An arginine on a loop, beside a pocket lined with hydrophobic side chains and histidines, marks this site on the target, the 16.7 kDa protein of the Streptomyces whiE locus. Every structure here, and every gain, loss or tie, is computed rather than measured.

Target sequence: MAAEAPAGRPTGTAEPRVTKVAAADVPSSPRHGGDLRIVLGPATTGVASGFMGTGLLAAGERIREHYHPYSDEFMYVVQGALEVTTDGKDVHRVTAGEGILIPRMTRHKMLNDGTVPTFVVFHSCPLAPRPELGHVDTEEDDPDET

Starting minibinder, 72 residues: MEKSLADYFGSPEILEYALENLSKEELAEILKPVFGDKADKIVDFARKQVKEKGRTAEQIYWYLWLIDNGQF

Computed backbone of the complex, before any changes:
Amino acid sequence: MAAEAPAGRPTGTAEPRVTKVAAADVPSSPRHGGDLRIVLGPATTGVASGFMGTGLLAAGERIREHYHPYSDEFMYVVQGALEVTTDGKDVHRVTAGEGILIPRMTRHKMLNDGTVPTFVVFHSCPLAPRPELGHVDTEEDDPDET
Amino acid sequence: MEKSLADYFGSPEILEYALENLSKEELAEILKPVFGDKADKIVDFARKQVKEKGRTAEQIYWYLWLIDNGQF
């Protein structure tokens, strides 16, 4: 097989281009506590390789335990601190200026157990084959929730 | 109640049909059990990405699942 030269950049918006997105223009997620926004991802940029977002967690807010079968998660704390518990037992305190890598298949939950808001940037890659396969909750639901 | 996007849009093709055939208000009402009082803004955003940025239904499907399933 002959080596294939890269094609020229297509016209239109079918493939990713250099794209700037303001978090203020992206709705916050209604789930998982806090103000979570997917700032750079398939919908905002057309990218297929992963996504990047922001999280703002008030004091006492938490993210329920889950894992990502296909994606590694890279999280950087911009302000505040976050308690990250992995595999139900290993506690990591991540403070401003620090990052944590949470590999795929690692159960994790997060808590802002401090007294001030915590602001983070996170990135996950690669994308799962389909989005519904990208996230597996591992906490039991309240039996009275329907 | 655990509300799942799969109960409403289990595939990008179903979302594509909904985006093409339902009004903004109809889409927001369908998504309200999943996204609550943010459903209107989420639908406005999604439709803007299609109309103004040329996003496909599959790319919107990714967005909706990412905000539904959690990101951390």

That arginine is the target's Arg31. The binder lays its fourth and fifth helices against the target and tucks its terminal Phe72 into the pocket. Each mutant alters the incumbent, the best binder so far, and only an improvement is carried forward.

Binder Lys3 and Asp68 make backbone hydrogen bonds with target Arg31, Asp68 adds a salt bridge, and Phe35 rests on target Pro30. Lys3→Arg/Phe35→His/Asp68→Pro would impair recognition: true?

Result: True, predicted recognition suffers. Pro68 still touches the arginine, but those polar links vanish and His35 only grazes the target. Losing the acid plausibly contributes, though no substitution is isolated.

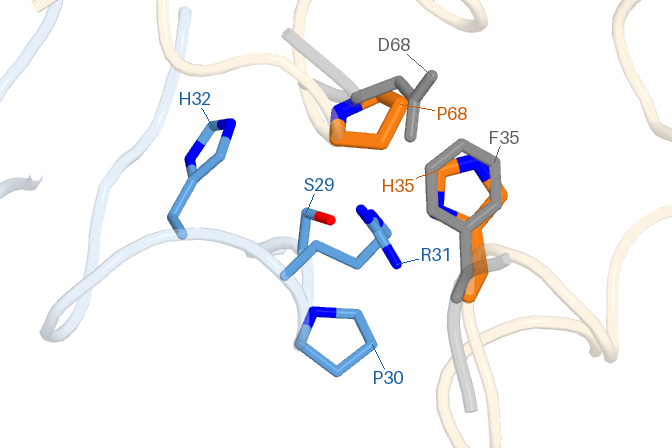
Asp68→Pro and Phe35→His near target Pro30 and Arg31, with old side chains gray, new ones orange and target residues blue. Only one of the repeated predictions is pictured each time, with dashes for its possible hydrogen bonds; the discussion ignores those that don't recur across predictions.

Binder Lys53 has no steady contact, while Phe72 nestles among target Leu36, Ile63, Met75, Met110, Val120 and Phe122. Which way does affinity move with Lys53→Arg/Phe72→Lys?

Result: Downward, as modelled. Arg53 merely brushes the target, and Lys72 loses the pocket, probably because burying a charge among hydrophobic residues is costly.

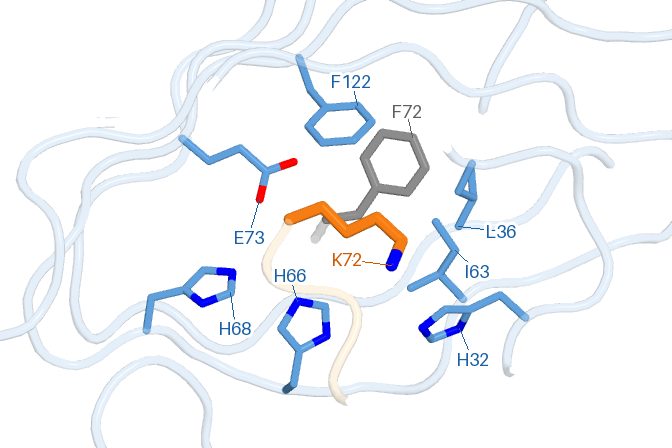
Phe72→Lys with target Leu36, Ile63 and Phe122.

In the binder's fifth helix, Gln59 touches target Pro42, and Asn69 makes backbone hydrogen bonds with target His32 and His135. Is Gln59→Leu/Asn69→Phe an improvement or a regression?

Result: A predicted regression. Leu59 adds target Pro10 and Gly46, and Phe69 lies against target Glu132 and His135 without the hydrogen bonds. The extra packing may not repay that loss.

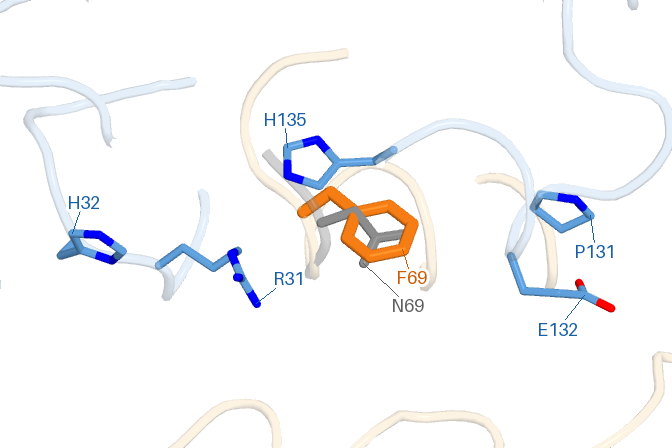
Asn69→Phe with target His32, Glu132 and His135.

Besides filling the pocket, binder Phe72 forms backbone hydrogen bonds with target His66 and His108. Would Phe72→His impair recognition?

Result: Yes, in the prediction. His72 leaves the pocket and only skims target His135. A ring alone seems insufficient when it is this polar.

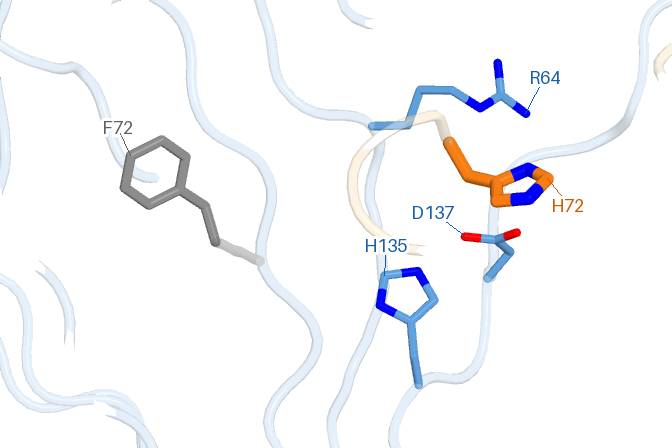
Phe72→His, the old binder overlaid on the new pose, near target Arg64, His135 and Asp137.

Ile30, in the binder's third helix, has no steady target contact. Where does affinity go with Ile30→Lys?

Result: Nowhere much; the estimate stays put. Lys30 also finds no partner, as fits a position outside the interface.

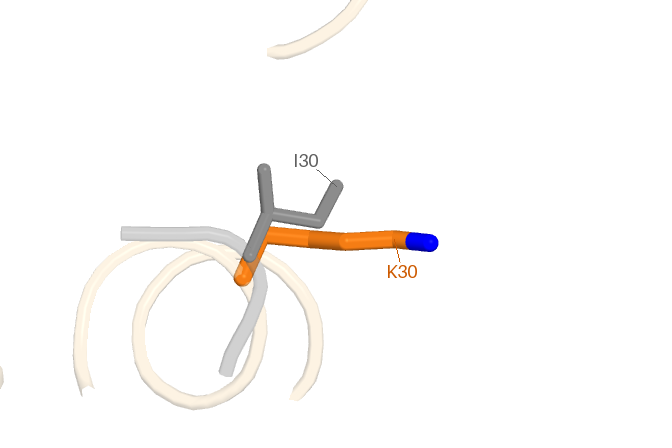
Ile30→Lys, with no target residue close enough to draw.

Binder Gln71 touches target Ile38 and Phe122, next to the buried Phe72. Does Gln71→Ser/Phe72→Ile improve binding or set it back?

Result: Predicted binding improves, and this becomes the incumbent. Ser71 meets target Phe51, while Ile72 sits against target Ile63, Met110 and Phe122 and keeps the backbone bond to His108. The pocket apparently accepts a branched hydrophobe, though either substitution could supply the gain.

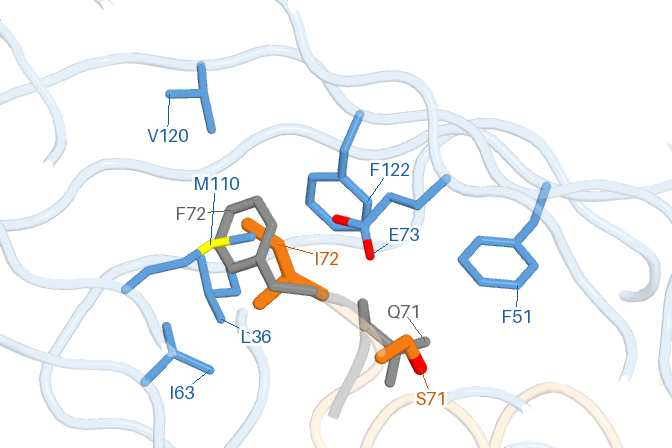
Phe72→Ile and Gln71→Ser with target Phe51, Ile63, Met110 and Phe122.

Ile42, in the binder's fourth helix, leans on target Pro27 and Pro30. Ile42→Leu would impair recognition: true?

Result: Not true; computed recognition holds about steady. Leu42 retains the first proline, and a similar hydrophobe seems to serve. Ile42 stays.

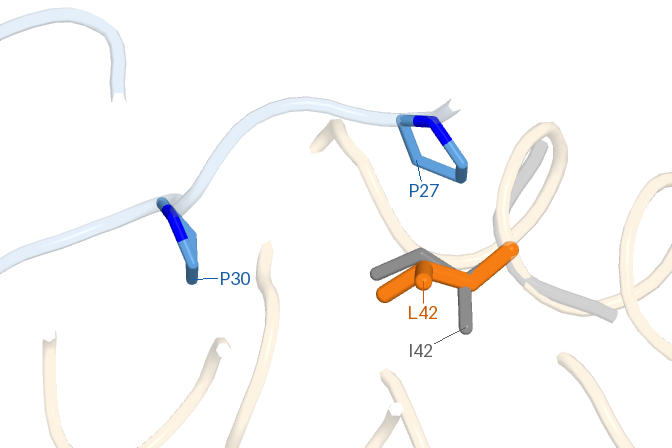
Ile42→Leu with target Pro27 and Pro30.

Binder Gln59 touches target Pro42, Gly70 has a backbone bond to target His135, and Ile72 occupies the pocket. Which direction does affinity take with Gln59→Glu/Gly70→Ala/Ile72→Gly?

Result: Downward, by prediction. Glu59 keeps its contact and Ala70 reaches target Leu36, but Gly72 drifts out. The emptied pocket is the likeliest cause.

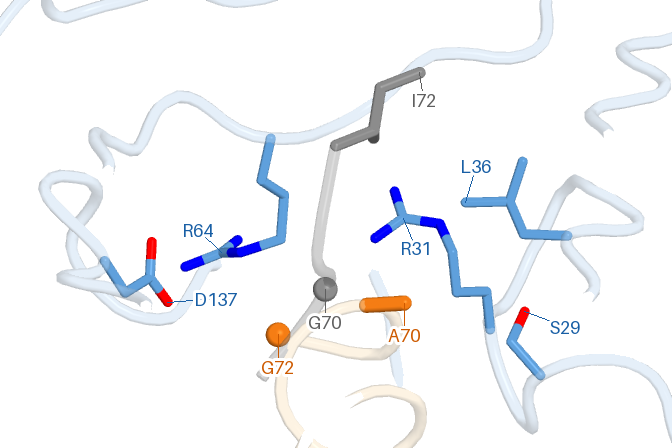
Ile72→Gly and Gly70→Ala, the old binder overlaid on the new pose, near target Arg31, Leu36 and Arg64.

Binder Glu2 forms a salt bridge with target Arg31, Gln59 meets target Pro42, and Ile60 grazes target Ala43. Is Glu2→Ser/Gln59→Tyr/Ile60→Met a step forward or back?

Result: A large predicted step back. The binder cannot be placed reliably, so there are no contacts to explain why.

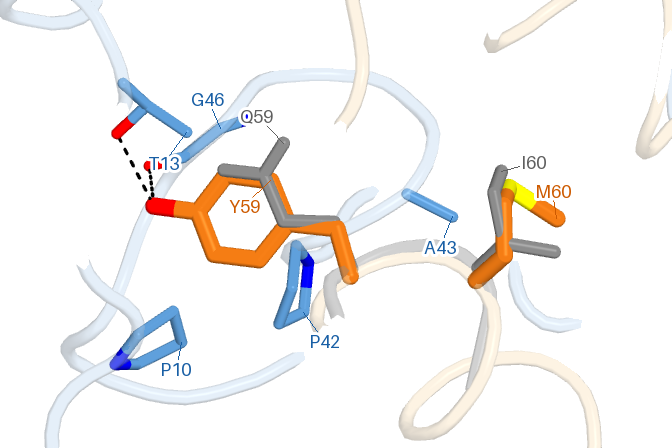
Gln59→Tyr and Ile60→Met with target Pro42 and Ala43.

Tyr61, in the binder's fifth helix, rests on target Pro131. Would Tyr61→Arg impair recognition?

Result: No, predicted recognition improves, and Arg61 is kept. It preserves the proline contact and forms a salt bridge with target Glu132. Its long, positively tipped side chain probably suits a proline beside an acid.

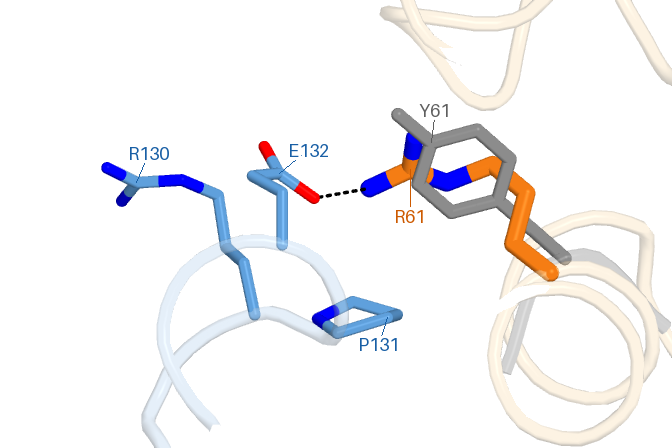
Tyr61→Arg with target Arg130, Pro131 and Glu132.

Gln49, in the binder's fourth helix, lightly brushes target Ala43 and Thr44. How does affinity move with Gln49→Leu?

Result: Computed affinity hardly moves. Leu49 settles on target Ala43, but binder Ile42 and Tyr63 lose packing, perhaps cancelling the benefit.

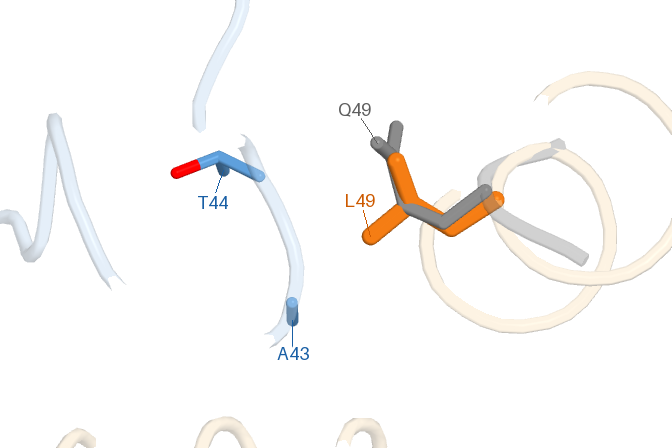
Gln49→Leu with target Ala43 and Thr44.

One turn away, binder Phe45 spans target Val26, Pro27, Ala43 and Thr44. Is Phe45→Ser an improvement or a regression?

Result: A large regression in modelled binding. Ser45 keeps only the proline. The ring appears to bridge two stretches of the target, which serine is too small to do.

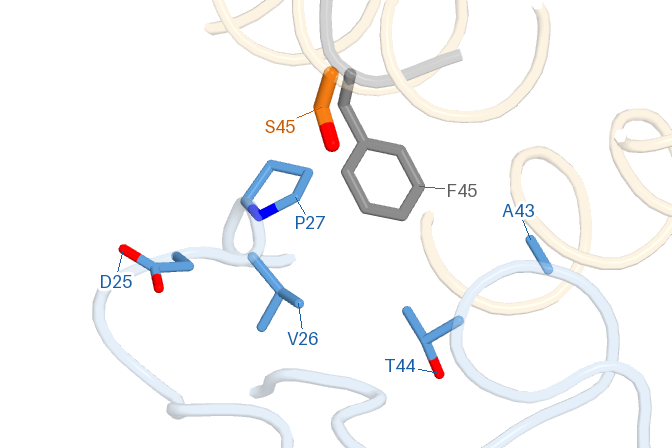
Phe45→Ser with target Val26, Pro27, Ala43 and Thr44.

Binder Ala6 has no steady contact, Lys41 grazes target Pro27, and Tyr63 hydrogen-bonds to that proline's backbone while touching it and target Ile38 and Ala43. Ala6→Gln/Lys41→Glu/Tyr63→Gly would impair recognition: true?

Result: Not true; recognition is predicted to improve, and all three carry forward. Gln6 skims target Glu132, Glu41 packs against target Pro27, and Gly63 scarcely reaches the target. Binder Lys53 gains a hydrogen bond to the backbone of target Thr44. Removing bulk may let the helices settle differently, but the credit cannot be divided.

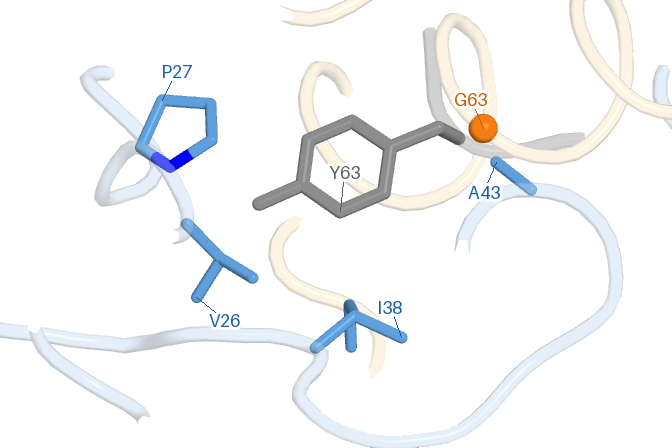
Tyr63→Gly with target Pro27, Ile38 and Ala43.

Gly70, in the binder's tail, now hovers near target Ser29, His32, Leu36, Ile38 and Phe122. Which way does affinity go with Gly70→Ala?

Result: It stays about level in the model. Ala70 touches target Ile38, while binder Ser71 trades target Phe51 for hydrogen bonds to His66 and His135. This tolerance suggests alanine was not behind the earlier loss alongside Gly72.

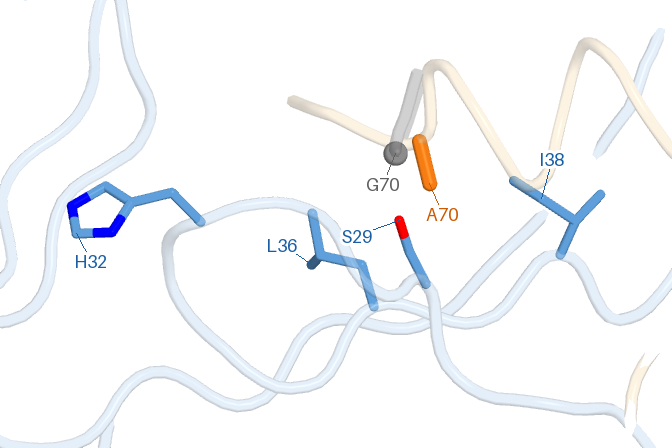
Gly70→Ala with target Leu36 and Ile38.

Binder Trp65 covers target Pro131 and Glu132, Asp68 pairs with target Arg31, and Asn69 contacts target His32 and His135. Does Trp65→Phe/Asp68→Glu/Asn69→Lys beat the incumbent or trail it?

Result: Neither; predicted binding is on par. Phe65 covers the same residues, Glu68 loses the salt bridge, and Lys69 brings positive charge near target Arg31. The contacts do not explain why this costs so little.

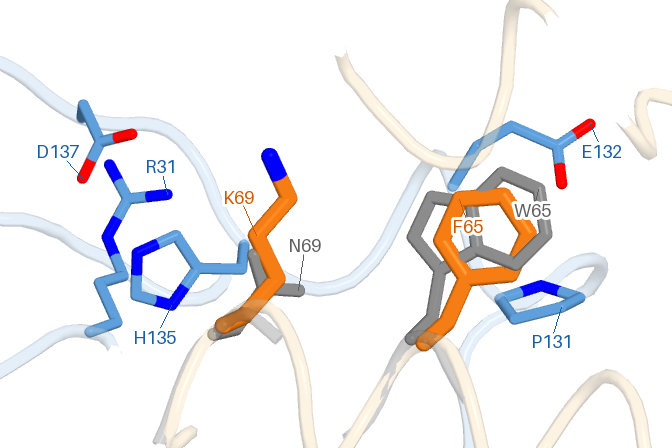
Asn69→Lys and Trp65→Phe with target Arg31, Pro131 and His135.

Suppose binder Trp65 stays, and only those partners of target Arg31, His32 and His135 change. Would Asp68→Glu/Asn69→Lys impair recognition?

Result: Yes, modelled recognition weakens, despite salt bridges from Glu68 to target Arg31 and Lys69 to target Asp137. The lost backbone bond at position 68 and repulsion between lysine and arginine may outweigh them. Phe65 seems to offset this in the previous mutant.

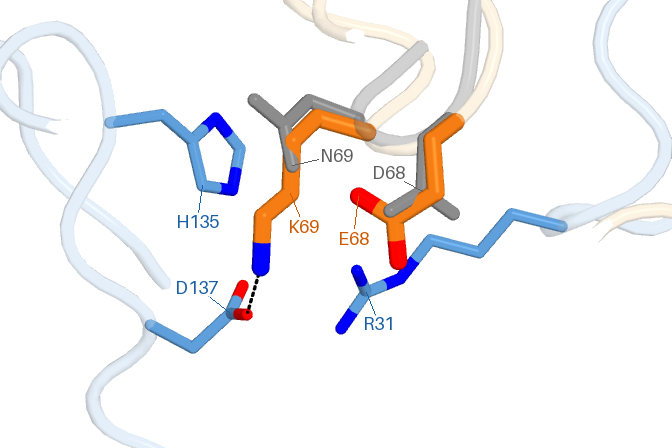
Asn69→Lys and Asp68→Glu with target Arg31, His135 and Asp137.

Binder Ile42 and Ile67 touch target Pro27, Ile67 also has a backbone bond to target Ser29, and Gly63 grazes target Ala43. Where does Ile42→Val/Gly63→Met/Ile67→Met take affinity?

Result: Downward, as computed. Both methionines add packing, but binder Phe35, Phe45 and Lys53 lose contacts with target Pro30, Ala43 and Thr44 respectively. Renewed bulk at position 63 might be displacing them.

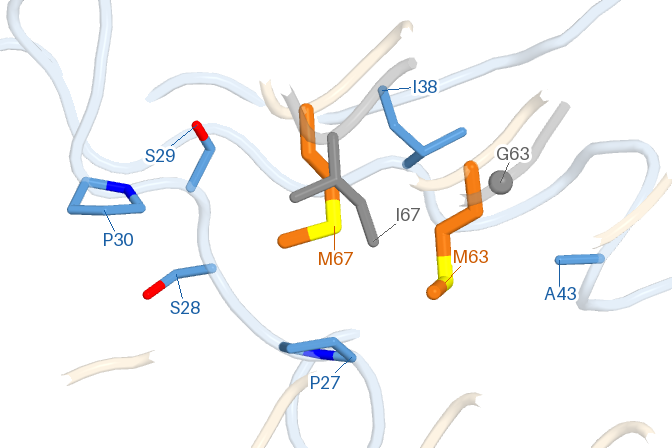
Ile67→Met and Gly63→Met with target Pro27, Ser29 and Ala43.

Return to binder Trp65 on target Pro131, Asn69 on target His32 and His135, and the loosely held Gly70. Is Trp65→Phe/Asn69→Lys/Gly70→Ala an improvement or a regression?

Result: Neither; expected binding is similar. Phe65 keeps its partners and Ala70 meets target Leu36. Lys69 pairs with target Asp137 but sits near target Arg31 and loses its backbone bond, possibly an even trade.

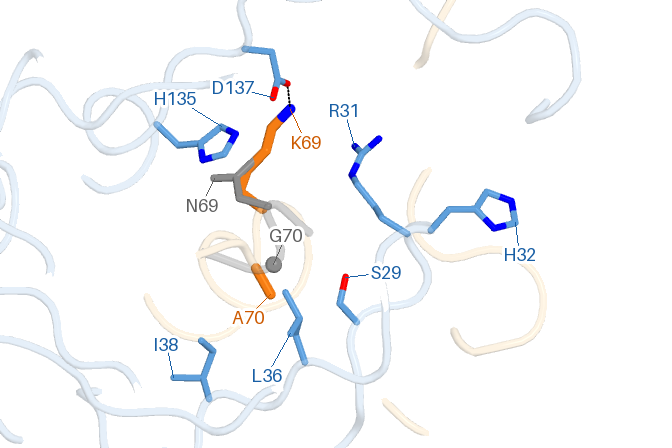
Asn69→Lys and Gly70→Ala with target Arg31, Leu36 and Asp137.

Binder Gln49 brushes target Ala43 and Thr44, and Leu66, in the fifth helix, presses on target Ile38 and Phe51. Gln49→Leu/Leu66→Ile would impair recognition: true?

Result: True, and the predicted loss is large. Leu49 meets target Ala43 and Ile66 keeps leucine's partners, though binder Phe45 and Lys53 lose contacts. Since Gln49→Leu was neutral in an earlier incumbent, suspicion falls on Ile66, whose branching near the backbone may fit this helix poorly.

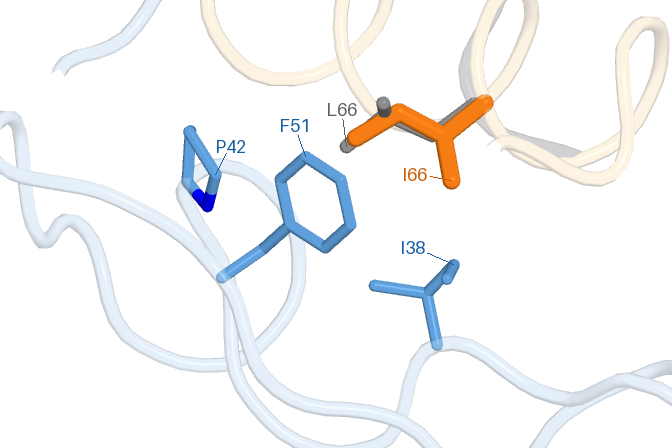
Leu66→Ile with target Ile38, Pro42 and Phe51.

The best design overall carries Ala6→Gln/Lys41→Glu/Tyr61→Arg/Tyr63→Gly/Gln71→Ser/Phe72→Ile. It is predicted to bind far better than the start, with a confidently modelled interface.

Final sequence: MEKSLQDYFGSPEILEYALENLSKEELAEILKPVFGDKADEIVDFARKQVKEKGRTAEQIRWGLWLIDNGSI

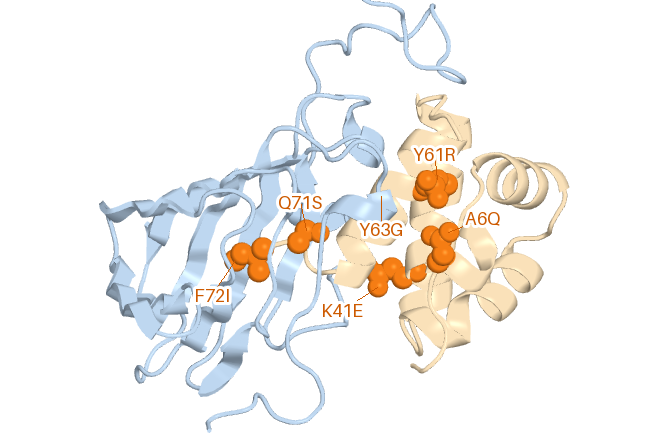
The final complex, target pale blue and binder pale orange, with side chains that differ from the start as orange spheres.

The predictions favor a hydrophobic residue at binder position 72, best seen as isoleucine following Ser71, in the pocket around target Ile63, Met110 and Phe122. They favor Phe45 bridging target Pro27 and Thr44, Arg61 pairing with target Glu132, and probably Leu66 against target Ile38 and Phe51. Binder Asp68 and Asn69 suit the target's Arg31 and His32 loop, and a small residue at 63 may help. Binder Arg55, bonding to the backbone around target Ala43, and Trp62, packed between target Pro42 and Pro131, also carry the interface, though neither is varied.

The predictions disfavor lysine, histidine or glycine at binder position 72 and a small polar residue at 45. Less certainly, because these changes come in groups, they also count against isoleucine at 66 and against giving up the backbone hydrogen bonds at 68 and 69.